# Fitting a nanobody to the acidic helices of ClpS

A surface that mixes carboxylates with methionines is an awkward thing to bind. The methionines invite greasy contact, but covering them also takes water away from the acids next door. That was the problem posed by this mostly helical site on ClpS, the ATP-dependent Clp protease adapter protein from Marinobacter nauticus.

None of these nanobodies was made or tested; all structures and binding outcomes were computed.

Target sequence: MRTIENSLLVFNQGEDEQPGRHEGVSVAPEKPALKRPARYRVVLLNDDYTPMDFVVDVLMKFFAMNEEKATQVMLLVHTQGKAVCGVYTRDIAETKAAQVNQYSSECEHPLLCEIERAD

Starting nanobody: EVQLVESGGGLVQPGGSLRLSCAASGFSISGYLMSWVRQAPGKGLEWIGRIWESGITSYNPSLKSLVTISRDNSKNTLYLQMNSLRAEDTATYYCARLVFRLGRGGLGYGYVPDYWGQGTTVTVSS

Folding the sequences together gives this model.
Amino acid sequence: MRTIENSLLVFNQGEDEQPGRHEGVSVAPEKPALKRPARYRVVLLNDDYTPMDFVVDVLMKFFAMNEEKATQVMLLVHTQGKAVCGVYTRDIAETKAAQVNQYSSECEHPLLCEIERAD
Amino acid sequence: EVQLVESGGGLVQPGGSLRLSCAASGFSISGYLMSWVRQAPGKGLEWIGRIWESGITSYNPSLKSLVTISRDNSKNTLYLQMNSLRAEDTATYYCARLVFRLGRGGLGYGYVPDYWGQGTTVTVSS
Repeated sequence: MRTIENSLLVFNQGEDEQPGRHEGVSVAPEKPALKRPARYRVVLLNDDYTPMDFVVDVLMKFFAMNEEKATQVMLLVHTQGKAVCGVYTRDIAETKAAQVNQYSSECEHPLLCEIERAD
Repeated sequence: EVQLVESGGGLVQPGGSLRLSCAASGFSISGYLMSWVRQAPGKGLEWIGRIWESGITSYNPSLKSLVTISRDNSKNTLYLQMNSLRAEDTATYYCARLVFRLGRGGLGYGYVPDYWGQGTTVTVSS
């Protein structure tokens, strides 16, 4: 059973035959490229109406920040117009942003959370 | 019309426990950062801890093992549980609603009370 798996690895165009040492060809078949999932920043946006302590509450609740860190990030939102709360795969980043926006809406605040490609 | 009314204070023996209550009216406590502070006789105010809108709590590190803040939103009531009380815990205990303020000059920000209760007095003595 295990010999079959090894044979399949070899047959997957393992480029054993012609490893391109500096041509970029030789590495692909022997070291299949595992693509990392794209990374996304979760970003809070400043507004003139959301209470600052509510922003701290959001950062602690959804991004696992302690009070000191959350306060510092809230101050960046206030002074810089936005701040990164965390970096995740797309599915997680989308979930985080949706949770924040739903919570903010339920609490009747205009606080907005968006995602952006990190690369 | 915002009111905060503390209760549950009194005389307690060393090593005892006590739960203080703070009944709020004129606003919903679930929408605000709420706190407990105390003032021992002849001393300044000492921060005990606060409970955030989501229910997350943060405490003065020197008191963290001795106190627990909780709330019952359906009763609009904040609680302070105190354990293993000592004579040095004798104080007037206040609940407060906090707001974040950006100040001017060097110590430019903080959480400050916009409303206080009248306080309830705890005396720890044999």

Residues are numbered sequentially along each chain, without an antibody scheme. A script chose the changes, and each mutant was built on and compared with the reference, the best design up to that point.

## CDR2 beside the target's aspartates

The first mutant had threonine in place of Glu53, a CDR2 residue that lay against target Asp57 and held its negative charge near both that residue and target Asp53. In silico, its affinity was on par with the reference, and the change was dropped. Thr53 only grazed target Asp57, Tyr103 and Cys107, so poorer contact may have cancelled any relief from repulsion.

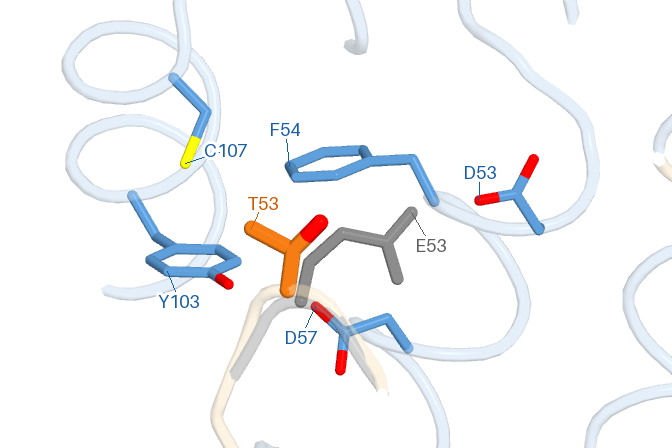
Threonine (orange) in place of binder Glu53 (gray), with target Asp53, Asp57, Tyr103 and Cys107 in blue. Dashes in these pictures mark polar contacts in a single prediction; the discussion ignores those that don't recur across predictions.

Next came glutamine in place of the same Glu53. This mutant was predicted to bind tighter and became the reference. Gln53 hydrogen-bonded to target Asp53 and rested against Phe54 and Asp57. The amide probably suited the spot because it kept glutamate's reach while replacing a repelling charge with a hydrogen-bond donor.

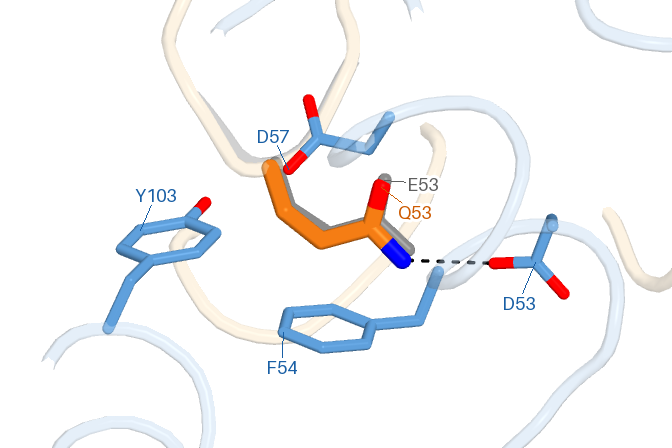
Glutamine in place of binder Glu53, with target Asp53, Phe54 and Asp57.

Another mutant put tyrosine in place of both Leu33 and Ser54. Leu33, in CDR1, had touched target Asp53, while Ser54 had hydrogen-bonded to target Asp57 and Tyr103 and touched Lys61. The predicted effect was strongly unfavorable, and neither change was kept. No reliable binding arrangement emerged; crowding by either ring was a possible cause.

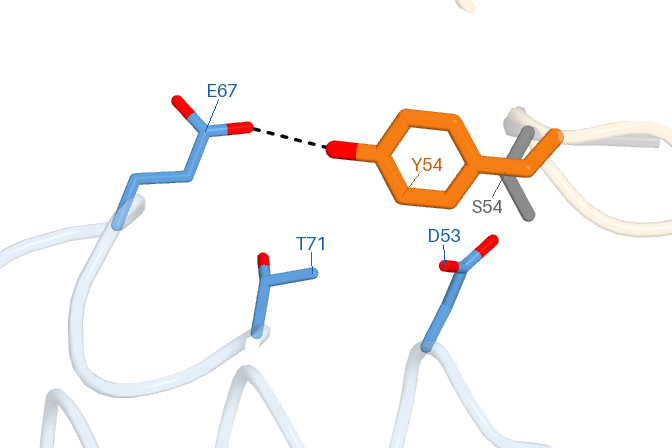
Tyrosine in place of binder Ser54, with the old binder overlaid on the new pose and target Asp53, Glu67 and Thr71 drawn.

## CDR2 across the helical face

Tyrosine in place of Trp52 came with phenylalanine in place of Ser58. Trp52 had covered target Asp53, Val56, Asp57, Met60 and Glu67, and Ser58 had hydrogen-bonded to that glutamate. Computed affinity improved slightly, making this the reference. Tyr52 kept the tryptophan's partners and hydrogen-bonded to target Glu67, while Phe58 settled against Met60 and Glu67. The pair seemed to add nonpolar contact while still satisfying the acid, though neither change could be credited alone.

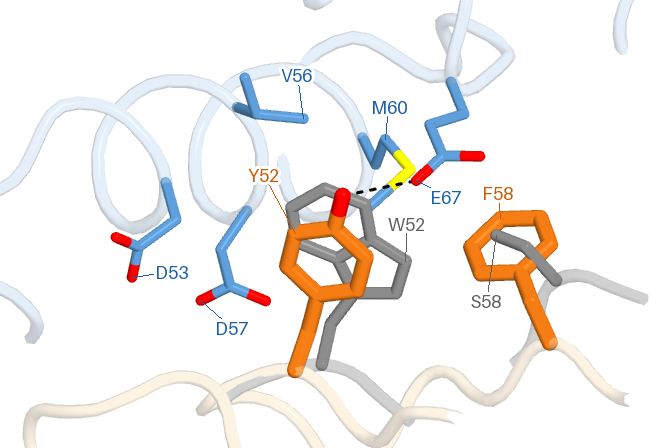
Tyrosine and phenylalanine in place of binder Trp52 and Ser58, with target Val56, Met60 and Glu67.

Lysine then went in place of Gln53, the hydrogen-bond partner of target Asp53. The mutant was predicted to bind far more weakly and was discarded. With no dependable pose, contacts could not explain the loss, but opposite charge alone was apparently not enough.

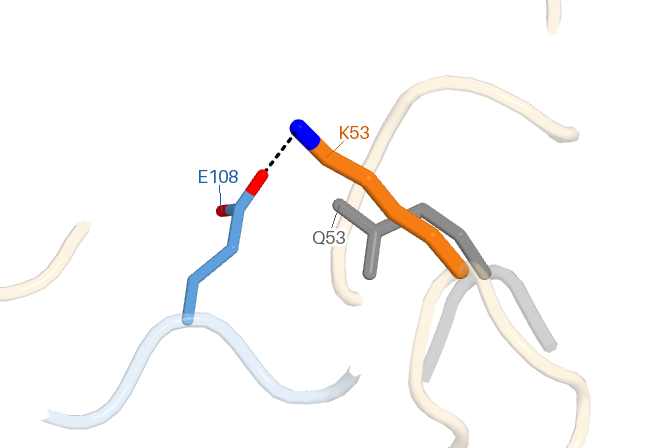
Lysine in place of binder Gln53, with the old binder overlaid on the new pose and target Glu108 drawn.

## CDR3 and the methionine patch

In CDR3, isoleucine in place of Phe100 accompanied serine in place of Leu107. Phe100 had leaned on target Met52, Thr71, Met74 and Leu75, whereas Leu107 had no lasting contact. The prediction was slightly favorable, and both changes entered the reference. Ile100 met target Met52, Asp53 and Met74, and Ser107 stayed off the interface. Binder Leu102 regained target Met52, and binder Tyr111 hydrogen-bonded to target Glu67. A smaller residue at 100 may have let the loop settle, but its effect was never isolated.

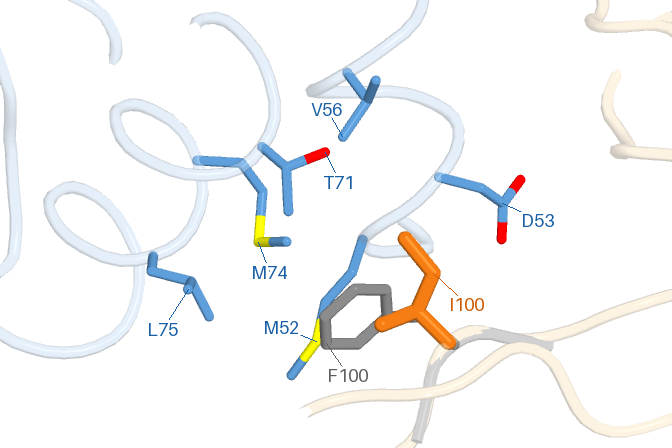
Isoleucine in place of binder Phe100, with target Met52, Asp53, Met74 and Leu75.

## The charged rim around CDR2

The next mutant carried glutamate in place of Ser54, whose hydroxyl had hydrogen-bonded to target Asp57, beside Lys61. Modelled affinity declined, so serine stayed. Glu54 kept the backbone hydrogen bonds and formed a salt bridge with target Lys61, but lost the side-chain bond to Asp57. Pressing one acid against another probably cost more than the bridge returned.

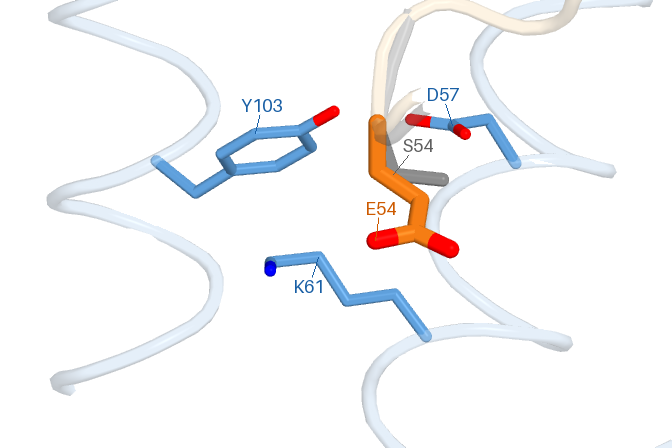
Glutamate in place of binder Ser54, with target Asp57, Lys61 and Tyr103.

Lysine was tried in place of Phe58, which had lain against target Met60 and Glu67. Predicted binding was weaker, and the reference stood. Lys58 still touched Glu67 and formed a salt bridge with target Glu68, but left Met60. Covering that methionine was likely worth more than the ion pair.

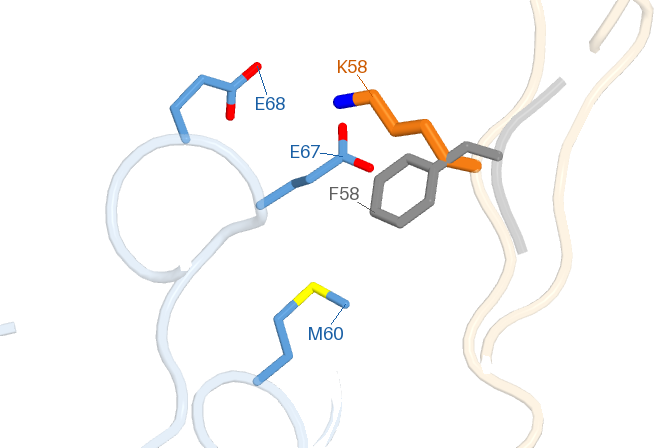
Lysine in place of binder Phe58, with target Met60, Glu67 and Glu68.

Leucine followed in place of Gln53, the neighbor of target Asp53, Phe54 and Asp57. The computed effect was strongly unfavorable, and glutamine remained. Leu53 touched only Phe54, and binder Ser54 lost its hold on target Lys61 and Tyr103. Leucine is similar in size but cannot hydrogen-bond through its side chain, which suggested that the amide mattered.

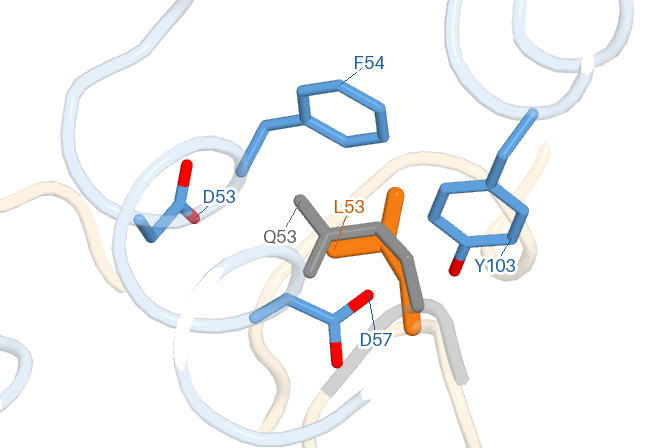
Leucine in place of binder Gln53, with target Asp53, Phe54, Asp57 and Tyr103.

Arginine in place of Gln53 was paired with aspartate in place of Val99, in CDR3. The glutamine had bonded to target Asp53, which the valine only brushed. In silico, affinity fell far below the reference, and both changes were dropped. The nanobody docked differently, with Arg53 forming a salt bridge to target Glu108 and Asp99 finding no steady partner. Either change could have driven the shift.

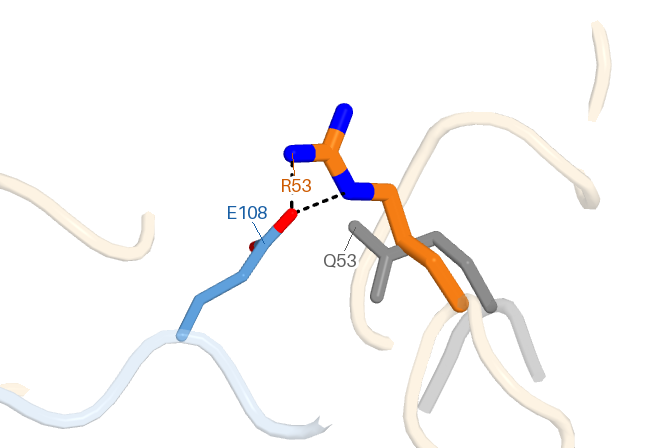
Arginine in place of binder Gln53, with the old binder overlaid on the new pose and target Glu108 drawn.

## Binder position 52 and the neighboring CDR3

One mutant combined leucine in place of Tyr52 with tyrosine in place of Ser54. Both old residues had contacted target Asp57, and Tyr52 had reached across to target Met60 and Glu67. It was predicted to bind far more weakly and was set aside. Its placement was too uncertain to interpret, as with the earlier Tyr54 mutant, though that change was never tried alone.

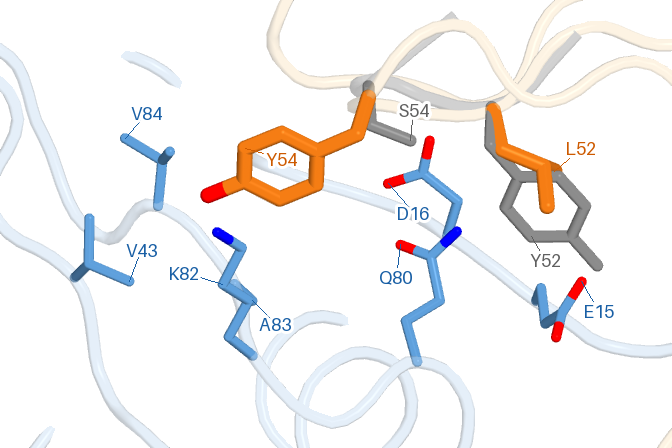
Leucine and tyrosine in place of binder Tyr52 and Ser54, with the old binder overlaid on the new pose and target Glu15, Val43, Gln80 and Lys82 drawn.

Threonine in place of Tyr52 came with arginine in place of Phe58, where both rings had touched target Met60 and Glu67. The prediction was strongly unfavorable, so the rings stayed. Thr52 hydrogen-bonded to target Asp57 and Arg58 formed a salt bridge with target Glu67, but neither reached Val56 or Met60. The new polar contacts apparently could not replace that nonpolar packing.

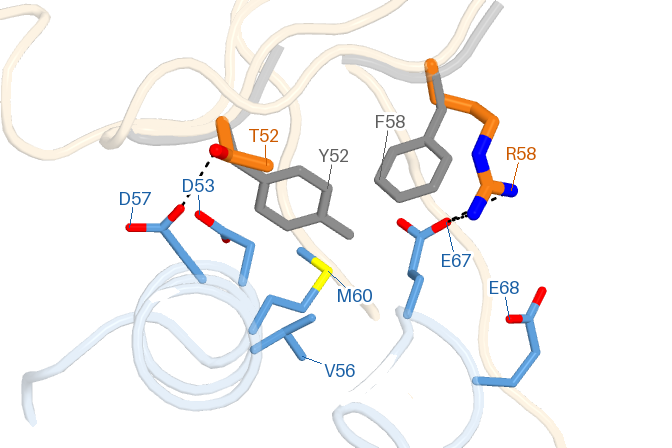
Threonine and arginine in place of binder Tyr52 and Phe58, with target Val56, Asp57, Met60 and Glu67.

Tryptophan in place of Tyr52 was joined by alanine in place of Gln53, altering the hydrogen-bond partners of target Glu67 and Asp53, respectively. Computed affinity declined, and the reference held. Trp52 reproduced the tyrosine's contacts, including the hydrogen bond. Ala53 touched target Phe54 and bonded to Asp57 through its backbone, but lost Asp53, making alanine the likelier cause.

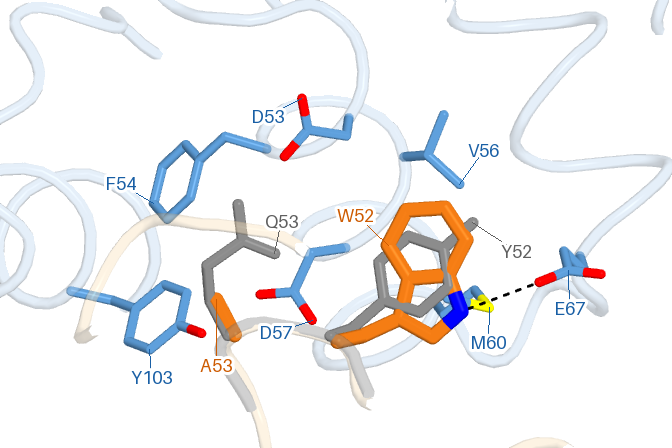
Tryptophan and alanine in place of binder Tyr52 and Gln53, with target Asp53, Phe54, Asp57 and Glu67.

Lysine went in place of Val99, which had skimmed target Asp53. Mutant and reference were predicted to bind about equally, and valine was retained. Lys99 also made only glancing contact, probably too little for its charge to matter.

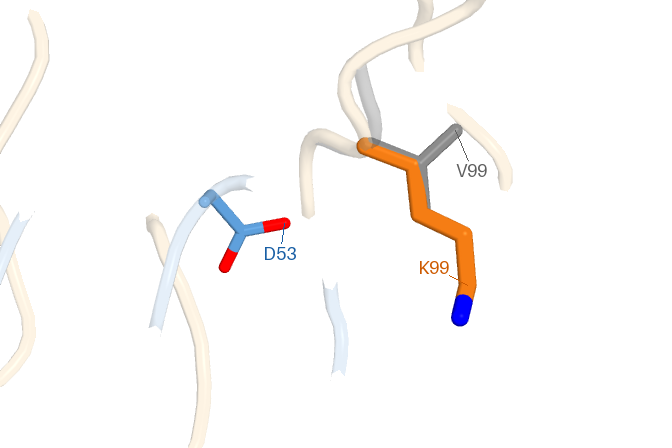
Lysine in place of binder Val99, with target Asp53.

Histidine in place of Tyr52 accompanied threonine in place of Tyr109. Tyr52 had spanned the target from Asp53 to Glu67, and Tyr109, in CDR3, had rested on target Thr71. The modelled effect was unfavorable, and neither change was kept. His52 touched only target Met60, while Thr109 scarcely reached target Thr71 and Leu75. Lost coverage at either position could explain the result.

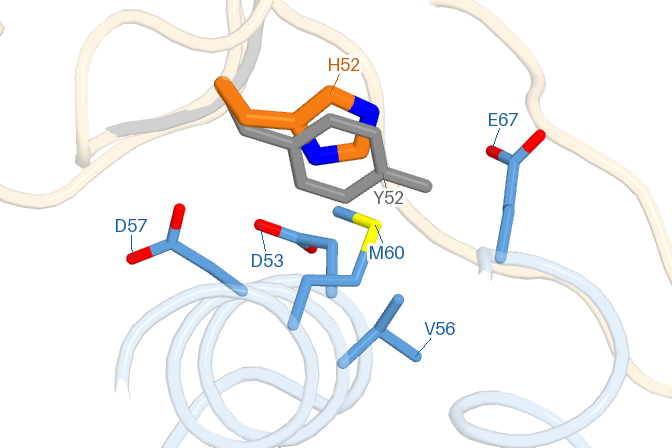
Histidine in place of binder Tyr52, with target Asp53, Val56, Asp57, Met60 and Glu67.

## The whole interface

The best design carried Tyr52, Gln53, Phe58, Ile100 and Ser107. It was predicted to bind far better than the starting nanobody, with a confidently modelled interface.

Final nanobody: EVQLVESGGGLVQPGGSLRLSCAASGFSISGYLMSWVRQAPGKGLEWIGRIYQSGITFYNPSLKSLVTISRDNSKNTLYLQMNSLRAEDTATYYCARLVIRLGRGGSGYGYVPDYWGQGTTVTVSS

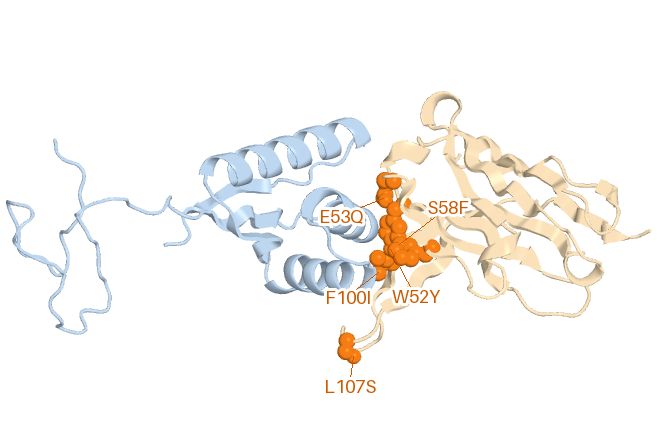
The final complex, with ClpS pale blue, the nanobody pale orange and the side chains that differ from the start as orange spheres.

The predictions favored an interface carried by the binder's CDR2. That meant a neutral amide at 53 for target Asp53, a small hydroxyl at 54 for target Asp57, and large aromatic rings at 52 and 58 over target Met60. Binder Arg50, never varied, formed a salt bridge with target Glu67. In CDR3, nonpolar residues at 100 and 102 covered the patch formed by target Met52 and Met74.

The predictions argued against a charged or purely greasy side chain at binder position 53, an acid or possibly a bulky ring at 54, and probably a smaller residue at 52. No mutant that gained a salt bridge improved. On this acidic site, they favored neutral hydrogen-bond donors for the aspartates and nonpolar cover for the methionines.